Reading an antibody interface on a fungal peptidase A2 domain

An arginine sits in a loop just past a short helix, offering both a positive charge and a long flank to pack against. It marks the site studied here on the Peptidase A2 domain-containing protein from Sclerodermatineae.

The target sequence, possibly one domain of the protein, is: MCLTSSPLITINLHCNGELINAVIDSGSTLNVVKESIANLIIRLPINRKLTTKMRDANGGQSRLTGMISEVPLFCGAAKTWANVFVSPDNDSGFELLLG

The starting antibody Fv is: VH: EVQLVQSGAEVKKPGESLKISCKGSGYTETYPTIGWVRQMPGKGLEWMGMIYIEISLTRYSPSFQGQVTISADKSITTAYLQWSSLKASDTAMYYCARIAYDDYARFFDPWGQGTLVTVSS VL: DIVMTQTPLSSPVTLGQPASISCRSSQSVKGSSGNNDLSWLQQRPGQPPRLLIYKASTRASGVPDRFSGSGAGTDFTLKISRVEAEDVGVYYCMQTLSVPFTFGGGTKVEIK

The two are predicted to dock like this:
Amino acid sequence: MCLTSSPLITINLHCNGELINAVIDSGSTLNVVKESIANLIIRLPINRKLTTKMRDANGGQSRLTGMISEVPLFCGAAKTWANVFVSPDNDSGFELLLG
Amino acid sequence: EVQLVQSGAEVKKPGESLKISCKGSGYTETYPTIGWVRQMPGKGLEWMGMIYIEISLTRYSPSFQGQVTISADKSITTAYLQWSSLKASDTAMYYCARIAYDDYARFFDPWGQGTLVTVSS
Amino acid sequence: DIVMTQTPLSSPVTLGQPASISCRSSQSVKGSSGNNDLSWLQQRPGQPPRLLIYKASTRASGVPDRFSGSGAGTDFTLKISRVEAEDVGVYYCMQTLSVPFTFGGGTKVEIK
Repeated sequence: MCLTSSPLITINLHCNGELINAVIDSGSTLNVVKESIANLIIRLPINRKLTTKMRDANGGQSRLTGMISEVPLFCGAAKTWANVFVSPDNDSGFELLLG
Repeated sequence: EVQLVQSGAEVKKPGESLKISCKGSGYTETYPTIGWVRQMPGKGLEWMGMIYIEISLTRYSPSFQGQVTISADKSITTAYLQWSSLKASDTAMYYCARIAYDDYARFFDPWGQGTLVTVSS
Repeated sequence: DIVMTQTPLSSPVTLGQPASISCRSSQSVKGSSGNNDLSWLQQRPGQPPRLLIYKASTRASGVPDRFSGSGAGTDFTLKISRVEAEDVGVYYCMQTLSVPFTFGGGTKVEIK
């Protein structure tokens, strides 16, 4: 089963012409991308001085190891800019988390 | 120095399965990435897809989505290209290439020596 | 998909004379970092492709300086200042900005 007890809201975005699956999380105040996605797809400089910790809706914490400013993201023809923090890769299921 | 060595030539019949390999050595990057390229006899180059070996993240050309499987074994830094049921139209040279990054741009270097797959009906 | 259009299809050249190959993309191949994700490849007869130029104008290691690349955005050129016998083969442009990555149709350089 791909579904959990809480439905995930996801959208497909593009950056640099590549698909990123984004999870919408109203319990998050920050946008977060996995480090591999940042390096392979976004391919913009990471400001490593901007670090923080983030709590998810379940009380878990993640160490965010940098931030990328003004990432251009596309939903179809619509373009937006987002500041995204970088999370270390792990076995969590998201590529990009939008708060 | 990064080197890519592909498995040897294959002669197959339609309907048979096949898995060819691309073994890499000498990587210095954190996220080694391998692309697969087809060249049909007398034709140009076609990008089939790619894999980030470390986390097995794949991206396929729409033309090859569902036609082949790209996979990897990170313990031996090897990428694979696999068919479940070959067709005569799969007869081609198949190259792997490492996708390198410089100043946030990407390019294919080096290339493997190629694997000739012949599927005779 | 970004379509890559190469001209000419065939370029017969006298030894020692220049060759020029054009590549046009259907949309910009300039990435968010400002670099062009455009490469030139050489495929000698019976050999795998070899990287010549990346980022539109940067020569790969070991590539002679008679090869040069130029252009930005959608229009790109590969020049060989003095063609040598070893330059015979097919040349491809390739964009690596967006998936699927795409190649030009190729330009055959041959000695006449």

Binder residues carry H: for the heavy chain or L: for the light, and target residues have no prefix. Numbering is sequential along each chain. Each candidate is compared with the parent, the best design so far. All structures and changes in binding are predictions, not measurements.

What does H:A100Q do in CDR-H3? Predicted affinity is essentially unchanged, and the parent stays. Neither alanine nor glutamine keeps a steady contact with the target, so the added amide apparently finds no partner.

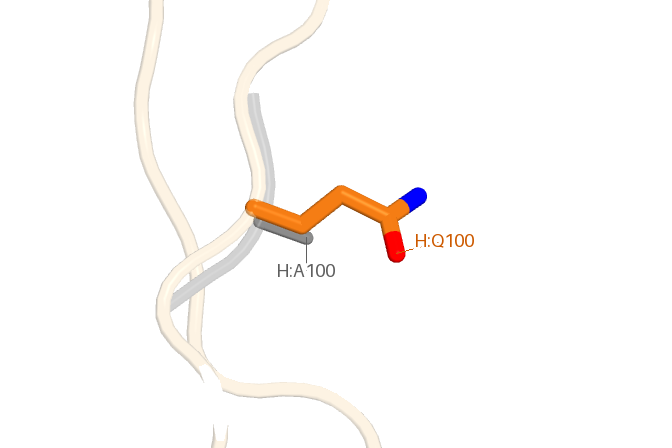
H:A100Q has no target residue near enough to draw; close-ups show old side chains in gray, new ones in orange and target residues in blue. In every panel, a dashed line is a polar contact in that particular model; a bond that most other predictions lack is treated as absent in the text.

How does H:R106S + L:T96Y fare? It is computed to be strongly unfavorable and is dropped. In the parent, H:R106 of CDR-H3 forms a salt bridge with E18 and lies against R43 despite their like charges, while L:T96 of CDR-L3 only grazes R43. The candidate cannot be placed reliably. Losing the salt bridge is a plausible cause, but so is crowding by the tyrosine.

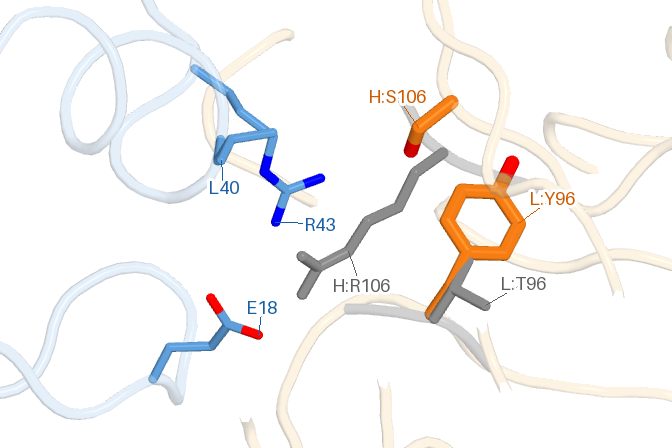
H:R106S + L:T96Y, overlaid on the parent's pose, with E18, L40 and R43.

What follows from H:E54Y + L:V99I? Predicted affinity increases, and this candidate becomes the parent. In CDR-H2, a glutamate with no steady contact gives way to a tyrosine resting on D89, while L:I99 in CDR-L3 meets E18 as valine did. Elsewhere, H:Y31 gains P88 and D89 and H:T33 gains L40, although H:Y104 and L:S32 lose backbone hydrogen bonds and L:S32 leaves L44. Removing a negative charge near D89 may help, but neither replacement can be credited alone.

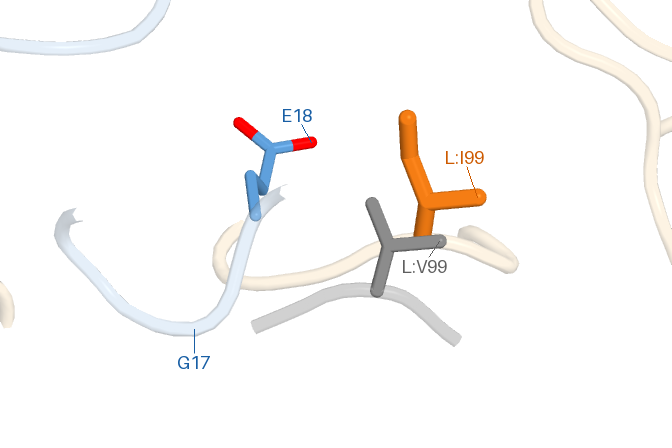
L:V99I with G17 and E18.

What about L:S33Y + L:I99Y? The pair is predicted to destabilize the complex greatly and is discarded. L:S33 in CDR-L1 has no lasting contact in the parent, whereas L:I99 leans on E18. Two added rings may be too bulky, but there is no trustworthy pose to confirm it.

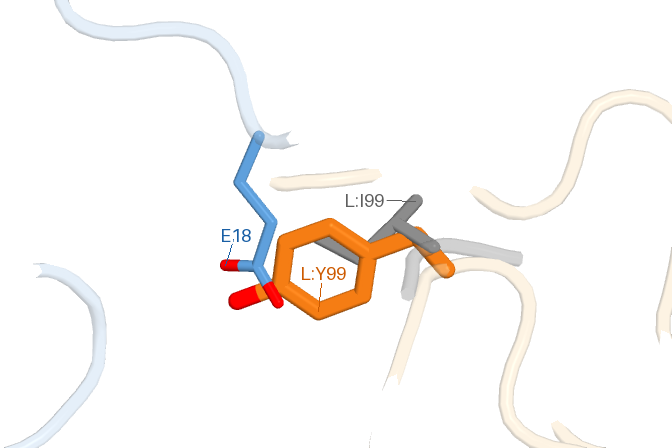
L:I99Y beside E18.

What happens when H:Y101F removes a hydroxyl from CDR-H3? Predicted affinity decreases, so tyrosine stays. Both rings pack against N39 and L40, but only tyrosine hydrogen-bonds to N39, which probably accounts for the difference.

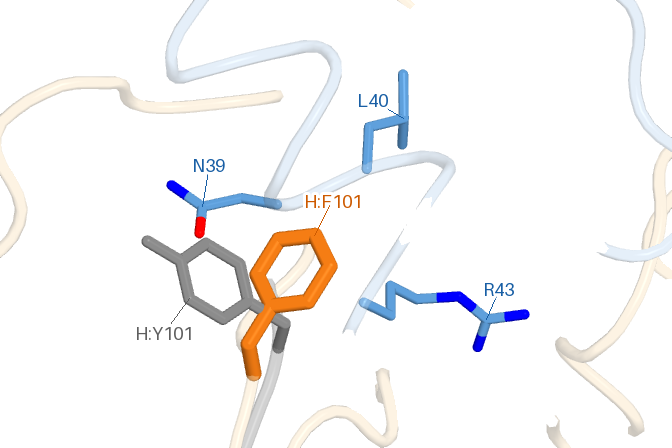
H:Y101F with N39, L40 and R43.

And how does H:I55P + H:Y101F compare with the parent? It is computed to be unfavorable and is not kept. H:I55 in CDR-H2 touches K34, I37 and D89, of which proline retains only D89. H:F101 trades the contacts with N39 and L40 for R43, and H:Y31 loses E35, P88 and D89. A restored backbone hydrogen bond from H:Y104 to R43 and packing of L:S98 on G17 apparently do not compensate.

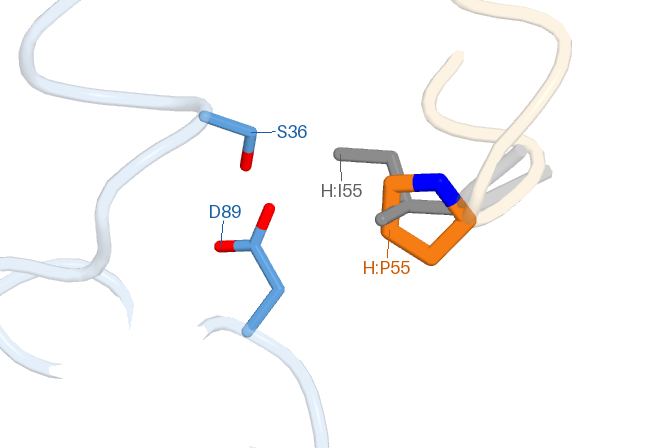
H:I55P with S36 and D89, the parent overlaid on the candidate's pose.

What comes of H:I55L + L:L97Y? The pair is predicted to stabilize the complex, and both replacements are carried forward. Leucine meets the same K34, I37 and D89 as isoleucine, and L:Y97 in CDR-L3 only brushes E18 and R43, like its predecessor. The contacts do not explain the gain.

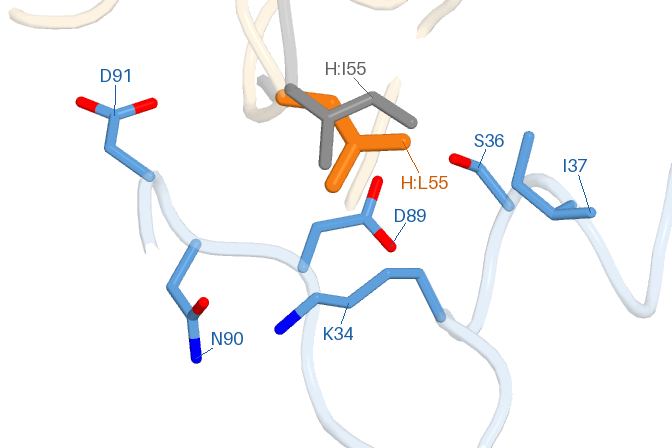
H:I55L among K34, S36, I37 and D89.

How does the complex respond to H:Y54N + H:L55K? Predicted affinity decreases sharply, and the parent stands. H:Y54 is by now only skimming D89 and N90, while H:L55 nestles against K34, I37 and D89. Lysine would bring a charge next to the positive K34 and the nonpolar I37, a likely mismatch, though the candidate has no dependable pose.

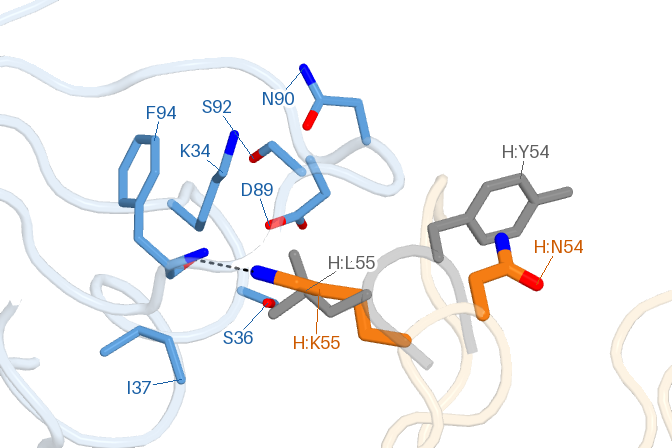
H:Y54N + H:L55K with K34, S36, I37, D89 and N90.

What happens when H:Y52F removes a hydroxyl from CDR-H2? The replacement is computed to be favorable and joins the parent. The ring keeps S36, I37 and L40 and now reaches I41, while H:Y54 settles back onto D89. This largely nonpolar helix face may suit a ring with no polar group to bury. Compare H:Y101, whose hydroxyl has a partner on the target.

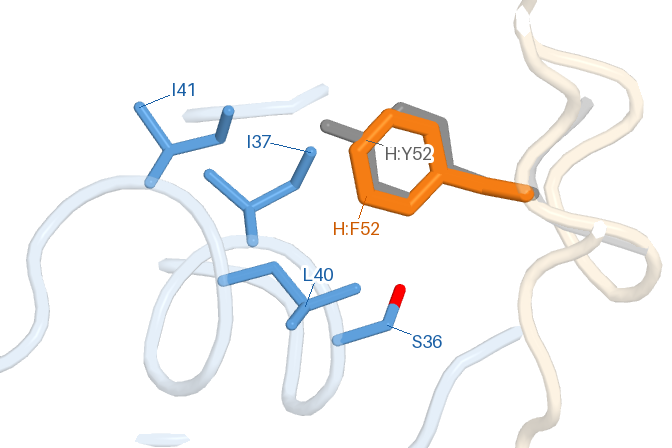
H:Y52F with S36, I37, L40 and I41.

Where does H:Y104V + L:I99Y lead? It is predicted to destabilize the complex and is set aside. H:Y104 in CDR-H3 spreads across R43, L44 and P45, whereas valine scarcely reaches R43. L:Y99 still packs against E18, with a hydrogen bond in place of the one made by the isoleucine's backbone. Lost cover over the target loop is the likelier cost, although the effects are not separated.

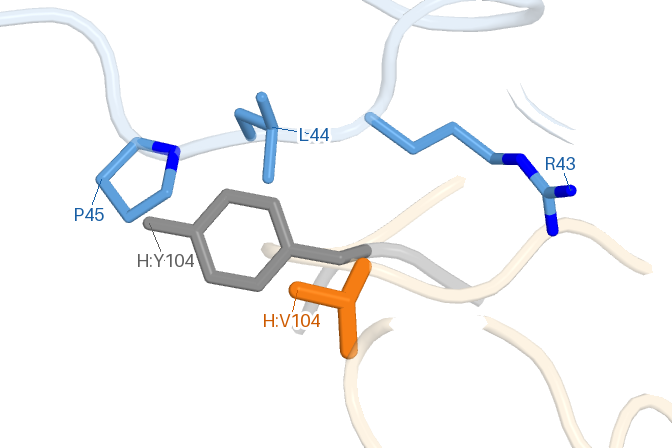
H:Y104V with R43, L44 and P45.

What is the effect of H:F52Y + H:L55I? Predicted affinity decreases, so phenylalanine and leucine remain. The restored residues touch the same partners as those they replace, including I41, so reaching I41 cannot be the whole advantage of H:F52. Polarity and side-chain shape may matter more.

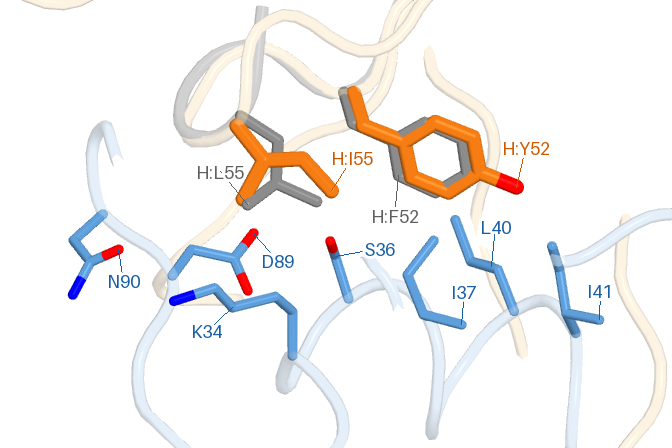
H:F52Y + H:L55I with K34, S36, I37, L40, I41 and D89.

What does H:Y54N do alone? It is computed to be about neutral, and the parent keeps tyrosine. Packing on D89 gives way to glancing contact with D89, N90 and D91. The ring thus seems dispensable, which points to H:L55K as the main liability in the earlier pair.

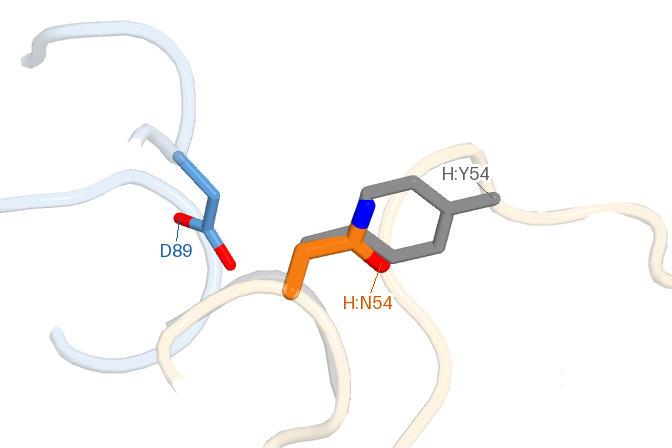
H:Y54N beside D89.

How does H:R106F turn out? It is predicted to destabilize the complex severely, and arginine is retained. Phenylalanine packs against N39, L40 and R43 and removes the like charge near R43, but it forfeits the salt bridge to E18 and a hydrogen bond to the L40 backbone. H:Y101 also loses its bond to N39, H:F52 leaves I41 and H:Y54 leaves D89. Packing apparently cannot stand in for the arginine's polar contacts.

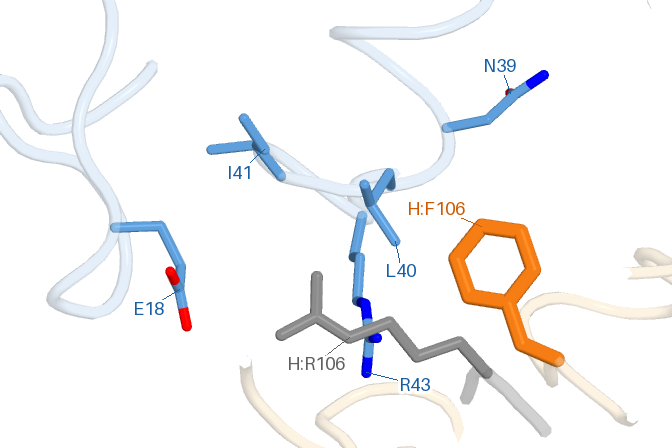
H:R106F with E18, N39, L40, I41 and R43.

What does H:Y31M bring to CDR-H1? It is computed to be unfavorable and is dropped. Methionine touches E35, P88 and D89 just as tyrosine does, but H:Y54 slips off D89. A rigid ring may organize this corner better than a flexible chain.

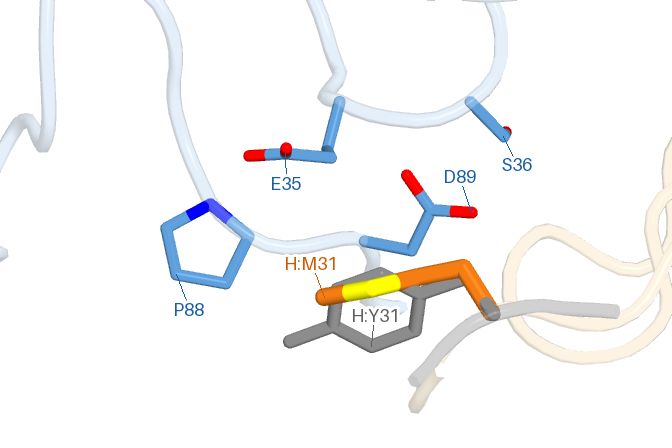
H:Y31M with E35, S36, P88 and D89.

What changes with L:S32L in CDR-L1? Predicted affinity holds about level, and serine stays. A hydrogen bond to N16 is exchanged for packing against N16 and L44, seemingly an even trade.

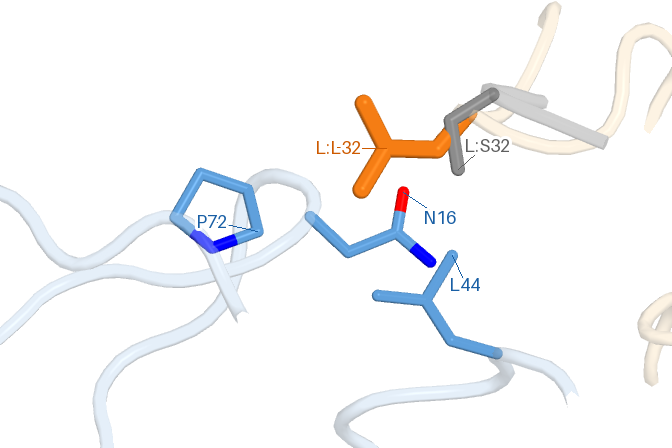
L:S32L with N16, L44 and P72.

How does H:A100F + H:R106D fare? Predicted affinity decreases steeply, and the parent is kept. H:A100 makes only faint contact with L40, while H:R106 pairs with E18. No reliable pose emerges, but aspartate would be expected to repel E18, and the bulky phenylalanine may add a cost of its own.

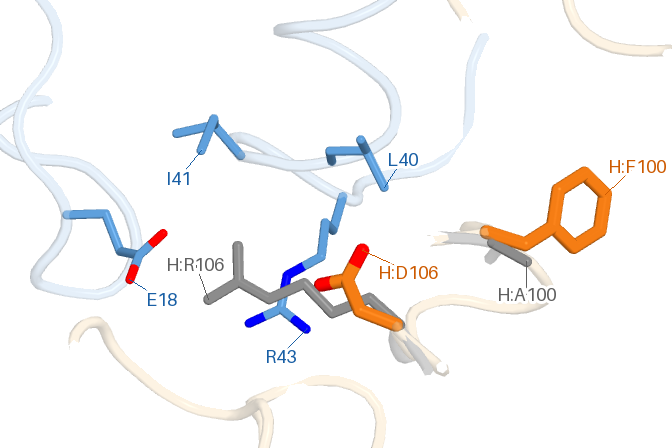
H:A100F + H:R106D, overlaid on the parent's pose, with E18, L40, I41 and R43.

The best design overall carries H:Y52F + H:E54Y + H:I55L + L:L97Y + L:V99I. Its interface is confidently modelled, and its predicted affinity is far above that of the starting Fv.

Its sequence is: VH: EVQLVQSGAEVKKPGESLKISCKGSGYTETYPTIGWVRQMPGKGLEWMGMIFIYLSLTRYSPSFQGQVTISADKSITTAYLQWSSLKASDTAMYYCARIAYDDYARFFDPWGQGTLVTVSS VL: DIVMTQTPLSSPVTLGQPASISCRSSQSVKGSSGNNDLSWLQQRPGQPPRLLIYKASTRASGVPDRFSGSGAGTDFTLKISRVEAEDVGVYYCMQTYSIPFTFGGGTKVEIK

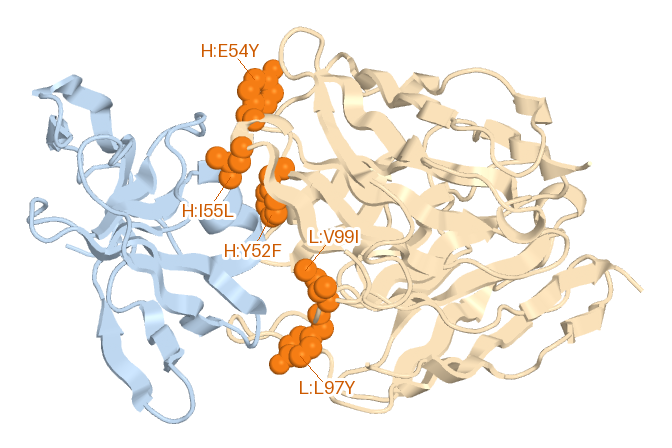
The final complex, with the target pale blue, the binder pale orange and side chains that differ from the start as orange spheres.

The predictions favor a binder that covers the target's helix with nonpolar side chains and surrounds them with matched polar contacts. That means phenylalanine at H:52 against I37, L40 and I41, and leucine at H:55 against K34, I37 and D89. Arginine at H:106 pairs with E18, and the hydroxyl of H:Y101 bonds to N39. Tyrosine is favored at H:31 and probably at H:104, where it covers R43 through P45. The final model also has salt bridges from L:D37 to R43 and from H:R59 to E95, though no candidate tests them.

There is some latitude for asparagine at H:54, glutamine at H:100 and leucine at L:32. The predictions argue most strongly against replacing H:R106. They also disfavor lysine or proline at H:55 and tyrosine at L:99, although those appear only in paired replacements.